The binder covers a mixed surface on the ribosome assembly RNA-binding protein YhbY from Calditrichota: an N-terminal helix, hydrophobic side chains on neighbouring strands, and an acidic C-terminal tail.

Target sequence: MLSGKEKRALRAQGNQLRTEIWVGKEGISEGTLKALENSFNTKELVKIKLQENCPLEKQEVADILCRKTRSELVQILGNTILLYRPLPEEQ

Starting antibody Fv: VH: QVQLVQSGAEVKKPGASVKVSCKASGYLLVVSAVHWVRQAPGQGLEWMGRINIRDGATKYAPRLQDRVTMTRDTSTSTVYMELSSLRSEDTAVYYCARDDKLGKVRRDYWGQGTTVTVSS VL: DVVMTQSPLSLPVTLGQPASISCKSSQSLVNSNGKTFLNWFQQRPGQSPRRLIYEASNRDSGVPDRFSGSGSGTDFTLKISRVEAEDVGVYYCMQYSQSPSTFGQGTRLEIK

Predicted starting complex, target first:
Amino acid sequence: MLSGKEKRALRAQGNQLRTEIWVGKEGISEGTLKALENSFNTKELVKIKLQENCPLEKQEVADILCRKTRSELVQILGNTILLYRPLPEEQ
Amino acid sequence: QVQLVQSGAEVKKPGASVKVSCKASGYLLVVSAVHWVRQAPGQGLEWMGRINIRDGATKYAPRLQDRVTMTRDTSTSTVYMELSSLRSEDTAVYYCARDDKLGKVRRDYWGQGTTVTVSS
Amino acid sequence: DVVMTQSPLSLPVTLGQPASISCKSSQSLVNSNGKTFLNWFQQRPGQSPRRLIYEASNRDSGVPDRFSGSGSGTDFTLKISRVEAEDVGVYYCMQYSQSPSTFGQGTRLEIK
């Protein structure tokens, strides 16, 4: 589980990331989960944005995505969610 | 910009120890692994081990495991590699390196290298 | 330990011509997810190493597209489509499938 210090450092890194995943009117689809998994196959920090027509609340989206991808929540800021998942240990 | 800055060159006698530091400049080093690689004069690269910054967990090359210790100080974004019972064959340039998996693009970062000379 | 064998160890090449470096591992580098744990590094004279290729075939950010990696299992190749003067240096393959990570012996690329 990420510490407060770790989250602060990851937020600073995340401020320069662009959104890669959007959650819109259909909520969290299998396509959403597949896209997020594909991003996590090459990176450890991913930014998601909720579009205005998303039927789910921010915290609900964050909780579902974290559970489904086994990632950790770094930040919810406005309509953006920043998630962290370490890549498998090399070796 | 983003750099790994290592401590300066060292001259040591056989049997001594050396501790090389590697400090991240321009960001906090909190969640990555840092690897140590050395290169004897005119030779290829040898992986020595790595330390996971988040939990301090280490893996060492079996050839060195009795003599090498890696530690980290997350408050200063610094890792350390200490090699004890030095021998002349430990004369090498020692590098720290990390794989940046947090950004939009994938790349590695290497320190500038620290020359350690072991002579009698 | 997984043994990494490079060939050739010395590679003189004419400027503007292609170059090819072979790397063979003593064991498969493919994990259960289908990822291949092989990197290629370049070390220019007097400099620290720099990763060119990760997971056998993916270029690191900022690496020119004249560099490409290929291969699977135990046989891997780094290619430079058109060698430039700045490509002079030593090239290493490295496996990180099993501890300890191990490098090939290096291939010294020179302009002849």

Residues are numbered sequentially along each chain, not by an antibody scheme. Every complex here is modelled, so structures and binding outcomes alike are predictions rather than measurements. Each candidate faces the incumbent, the best design so far.

## Heavy Leu102Gly

Is heavy Leu102Gly expected to increase affinity for the target? No; a decrease is expected. In CDR-H3, the leucine nestles against target Leu10, Leu45 and Tyr84. Glycine yields no reliable pose, plausibly because it has no side chain to cover this hydrophobic patch.

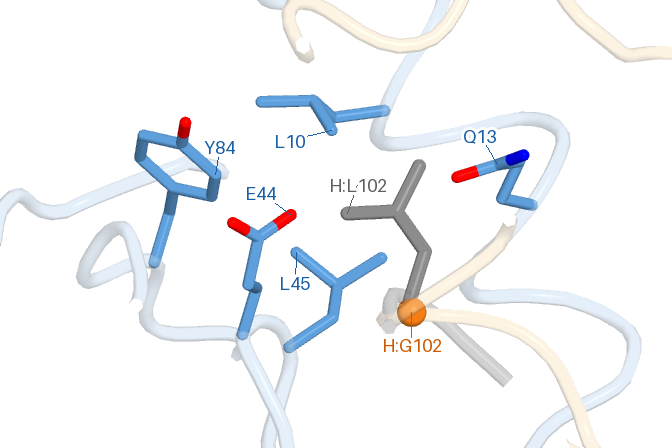
Heavy Leu102Gly near target Leu10, Leu45 and Tyr84, with the old side chain gray, the new residue orange and the target's residues blue. Throughout, dashed lines are the polar contacts of just the one model drawn; the discussion ignores those that don't recur across predictions.

## Heavy Leu102Asp

Compare heavy Leu102Asp with the incumbent: which is predicted to bind more tightly? The incumbent. Aspartate is close to leucine in size, yet this candidate cannot be placed with confidence either. Burying a charge among nonpolar side chains is probably too costly.

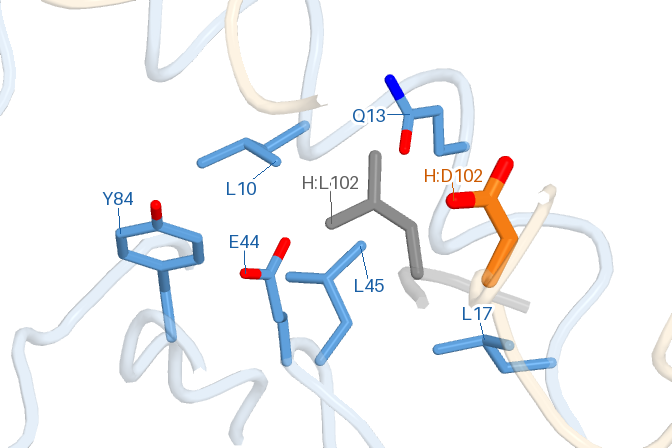
Heavy Leu102Asp beside target Leu10, Leu17, Leu45 and Tyr84.

## Heavy Lys104Gly

Does heavy Lys104Gly reduce predicted binding? No, it increases it, and the substitution is kept. This CDR-H3 lysine sits near target Arg18, another positive charge, whereas glycine only grazes target Leu17. Elsewhere, heavy Ala33 and His35 gain contacts with target Glu89. The benefit may come from this resettling, so charge relief need not be the explanation.

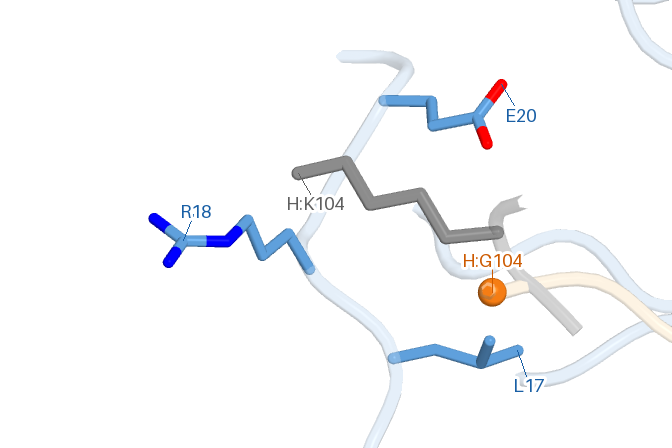
Heavy Lys104Gly with target Leu17, Arg18 and Glu20.

## Light Tyr96His

Is light Tyr96His predicted to bind better, worse or the same as the incumbent? Better, so it takes over. The CDR-L3 tyrosine merely brushes target Glu89 and Glu90. The smaller histidine hydrogen-bonds to the backbone of Glu89, and light Phe37 now rests against target Glu90, suggesting a closer fit around the tail.

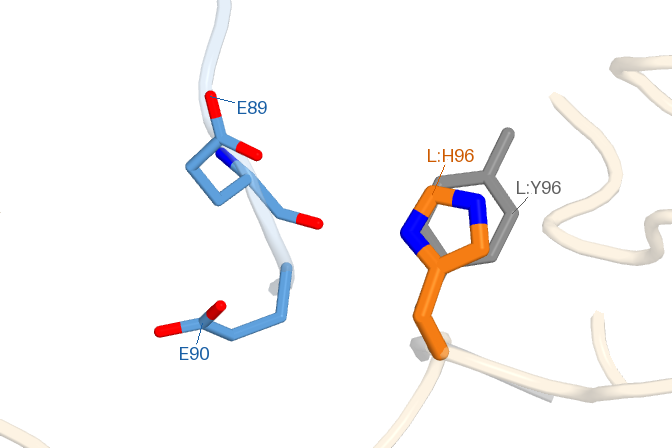
Light Tyr96His beside target Glu89 and Glu90.

## Light Ser97Phe

Should we expect light Ser97Phe to raise affinity? No; we should expect a fall. Where this CDR-L3 serine hardly reaches target Gln91, phenylalanine lies against it and adds a hydrogen bond between backbones. However, heavy Arg50 loses its salt bridge to target Glu90, which may outweigh the local gain.

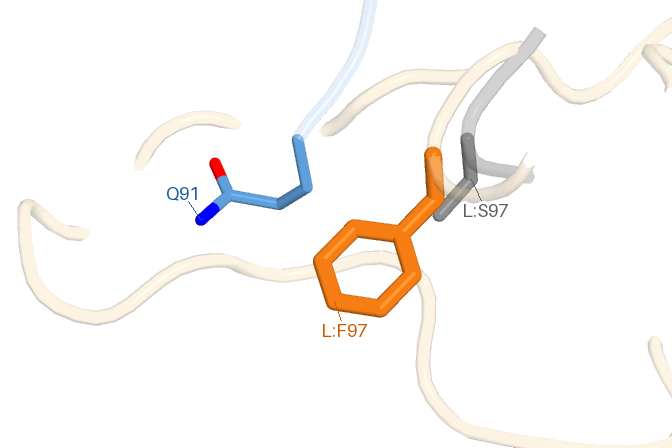
Light Ser97Phe next to target Gln91.

## Light Ser101Tyr

Set light Ser101Tyr beside the incumbent: which is modelled as the tighter binder? The candidate, by a wide margin, and it becomes the incumbent. Serine at this CDR-L3 position makes no lasting contact. Tyrosine lies against target Glu90 and hydrogen-bonds both to it and to the backbone of target Glu89. Its reach and polar tip likely explain the gain, despite some lost heavy-chain contacts near the target's N-terminus.

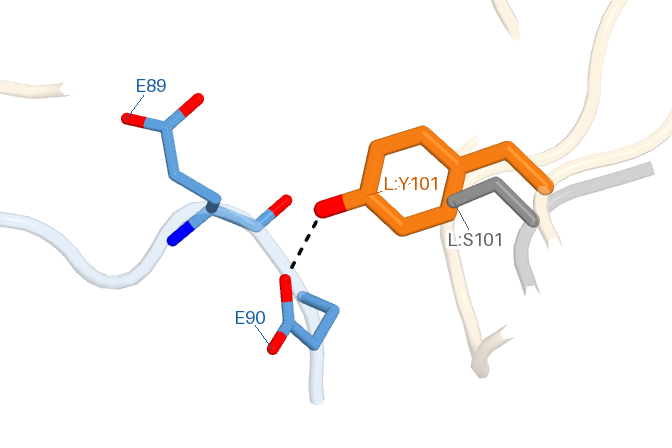
Light Ser101Tyr with target Glu89 and Glu90.

## Heavy Lys101Asp

Does heavy Lys101Asp weaken computed binding? Yes, greatly. This CDR-H3 lysine pairs backbones with target Glu44, hydrogen-bonds to the backbone of target Leu87 and forms a salt bridge with target Glu89. With aspartate, no dependable pose emerges. A short, negative side chain is presumably repelled by those glutamates.

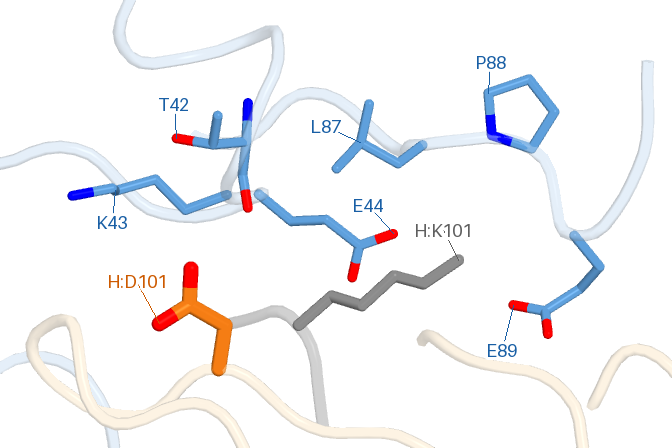
Heavy Lys101Asp laid onto the earlier design's pose, near target Glu44, Leu87 and Glu89.

## Heavy Ser32Gly and light Ser97Phe

What about heavy Ser32Gly together with light Ser97Phe: is predicted binding better, worse or the same? Better, and both are carried forward. Heavy position 32, in CDR-H1, only skims target Tyr84 before and after. Light Phe97 keeps the backbone pairing that serine now has with target Gln91 and trades another hydrogen bond for packing, while light Asn31 gains a hydrogen bond to that glutamine. Neither substitution can take the credit, since phenylalanine's earlier loss comes on a different incumbent.

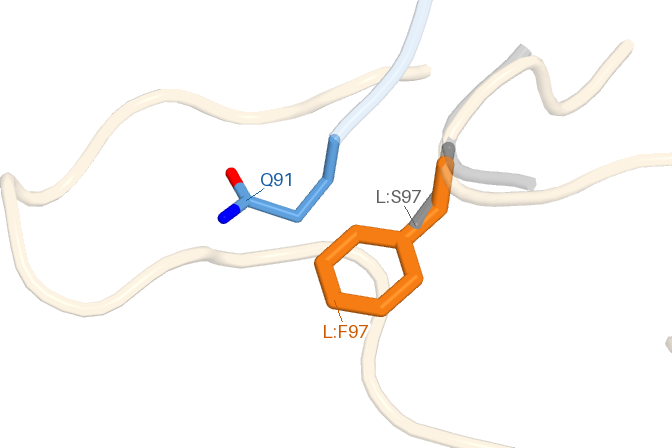
Light Ser97Phe beside target Gln91.

## Light Phe37Lys

Is light Phe37Lys expected to strengthen binding? No; a large decrease is expected. The CDR-L1 ring presses against target Glu90 and Gln91. Lysine might seem suited to an acidic tail, but it finds no stable contact, and heavy Lys59 loses its salt bridge to target Glu90. Packing appears to matter more here than charge.

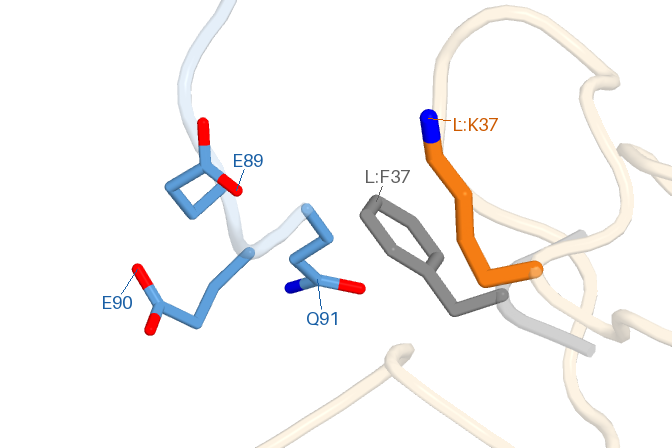
Light Phe37Lys near target Glu89, Glu90 and Gln91.

## Heavy Val30Tyr and light Phe37Ser

Which is predicted to hold the target more tightly, the incumbent or a candidate with heavy Val30Tyr and light Phe37Ser? The incumbent, by far. In CDR-H1, tyrosine keeps valine's contacts with target Glu6 and Ala9 and adds Lys5, although heavy Thr74 loses its hydrogen bond to that lysine. Light Ser37 lets go of the tail. The missing ring is a likely contributor, but the two effects cannot be separated.

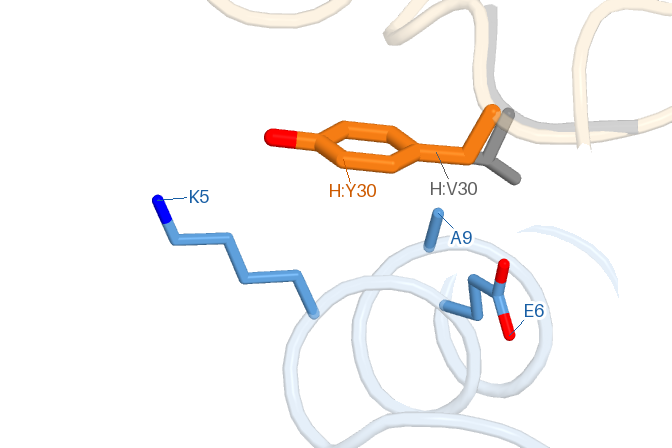
Heavy Val30Tyr with target Lys5, Glu6 and Ala9.

## Heavy Lys101Pro

Does heavy Lys101Pro reduce modelled binding? Yes, sharply. Proline still touches target Glu44 and Leu87, but lysine's hydrogen bonds and salt bridge disappear, as does the backbone bond from heavy Leu102 to target Leu45. Proline has neither a charge nor a backbone NH, and packing alone seems insufficient.

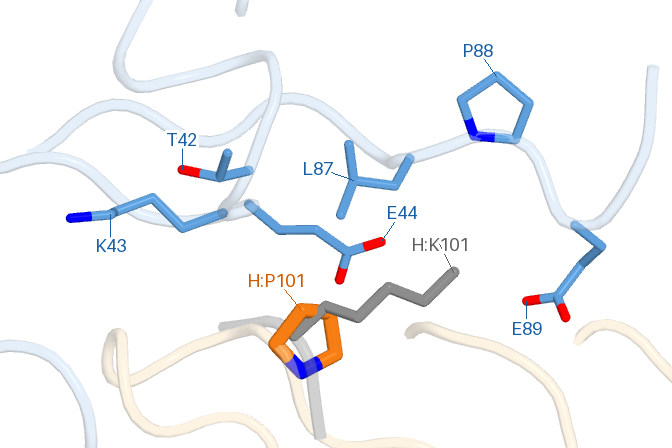
Heavy Lys101Pro among target Glu44, Leu87, Pro88 and Glu89.

## Heavy Ala33Pro

Would you expect heavy Ala33Pro to bind better, worse or the same? The prediction is worse. Either residue at this CDR-H1 position rests on target Glu89. With proline, though, heavy Asp99 sits near that like-charged glutamate, and heavy Lys101 and light Tyr101 each lose a hydrogen bond to the tail's backbone. The rigid ring may unsettle the tail.

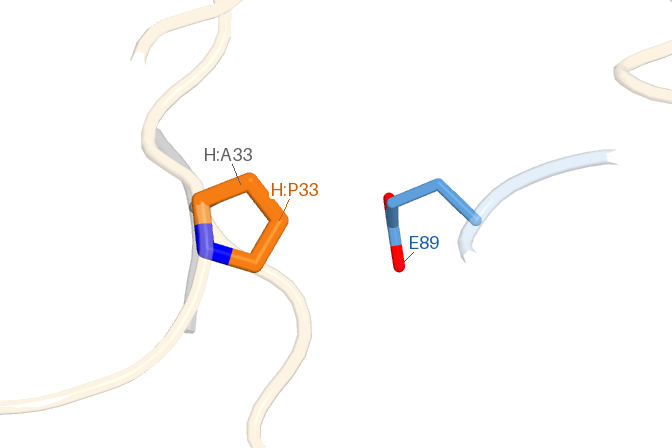
Heavy Ala33Pro beside target Glu89.

## Heavy Gly104Arg

Is heavy Gly104Arg expected to increase affinity? No; little change is expected, and the incumbent stays. Glycine's faint touch on target Leu17 gives way to packing against target Arg18, despite the like charges, while heavy Lys101 and Leu102 lose some contacts. Gains and losses may cancel, so a positive charge here is not necessarily harmful.

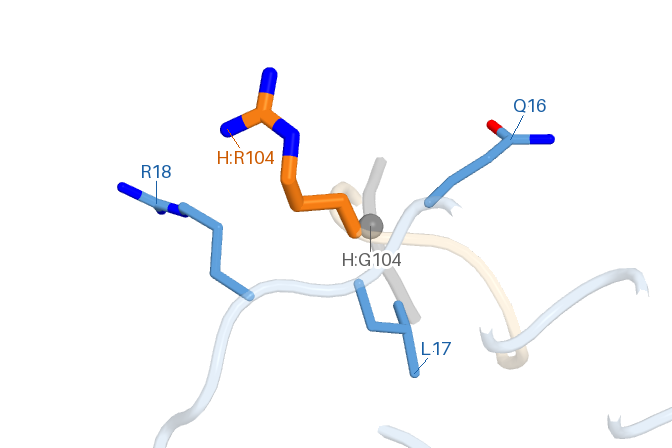
Heavy Gly104Arg with target Gln16, Leu17 and Arg18.

## Light Phe37Met

Between light Phe37Met and the incumbent, which has the higher predicted affinity? The incumbent does. Methionine preserves the packing against target Glu90 but not Gln91. A flexible hydrophobic chain apparently replaces only part of the ring's broad face.

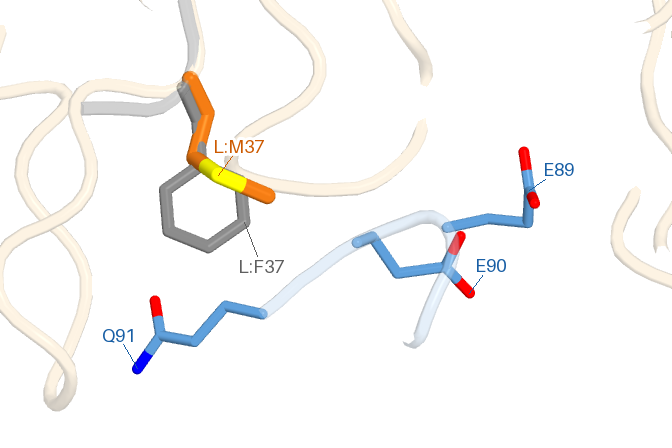
Light Phe37Met beside target Glu89, Glu90 and Gln91.

## Light Phe37Asn

Does light Phe37Asn lower predicted binding? Yes, it does. Asparagine gives up the ring's contact with target Glu90 and only brushes target Gln91, which loses its hydrogen bond to light Asn31. A small polar side chain seems to offer the tail too little support.

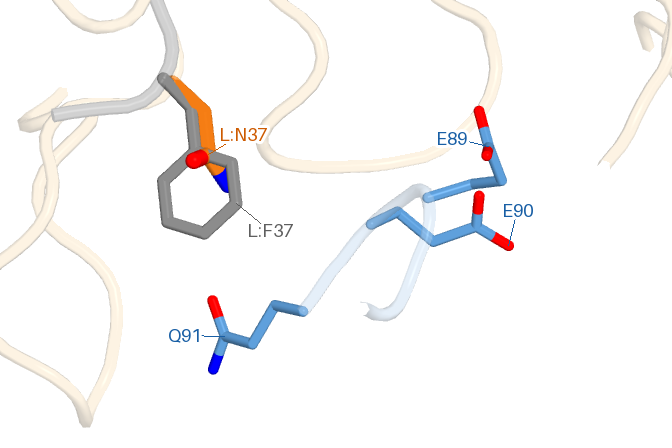
Light Phe37Asn with target Glu89, Glu90 and Gln91.

## What the target asks of a binder

The best design overall carries heavy Ser32Gly and Lys104Gly with light Tyr96His, Ser97Phe and Ser101Tyr. It is predicted to bind far better than the start, with a confidently modelled interface.

Final sequence: VH: QVQLVQSGAEVKKPGASVKVSCKASGYLLVVGAVHWVRQAPGQGLEWMGRINIRDGATKYAPRLQDRVTMTRDTSTSTVYMELSSLRSEDTAVYYCARDDKLGGVRRDYWGQGTTVTVSS VL: DVVMTQSPLSLPVTLGQPASISCKSSQSLVNSNGKTFLNWFQQRPGQSPRRLIYEASNRDSGVPDRFSGSGSGTDFTLKISRVEAEDVGVYYCMQHFQSPYTFGQGTRLEIK

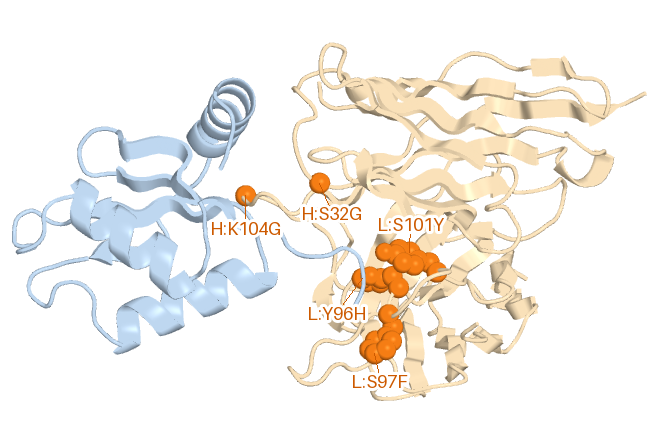
The whole final complex, with the target pale blue, the binder pale orange and side chains that differ from the start as orange spheres.

In CDR-H3, the predictions favor hydrophobic leucine at heavy 102, covering target Leu10, Leu45 and Tyr84, and long, positive lysine at heavy 101, linking target Glu44 to the tail. Heavy 104 is more permissive, with glycine and arginine faring alike. Heavy Leu28, Val30 and Arg54 cover the N-terminal helix, though no candidate isolates their contributions.

Around target Glu89, Glu90 and Gln91, the predictions favor rings: phenylalanine at light 37 for packing, with histidine at light 96 and tyrosine at light 101 for hydrogen bonds. Heavy Arg50 and Lys59 add salt bridges to target Glu90. Light Phe97 is supported only in combination, alongside heavy Gly32 and light Tyr101.

The predictions argue against glycine or aspartate at heavy 102, aspartate or proline at heavy 101, proline at heavy 33, and exchanging the ring at light 37 for a charged, small polar or flexible side chain.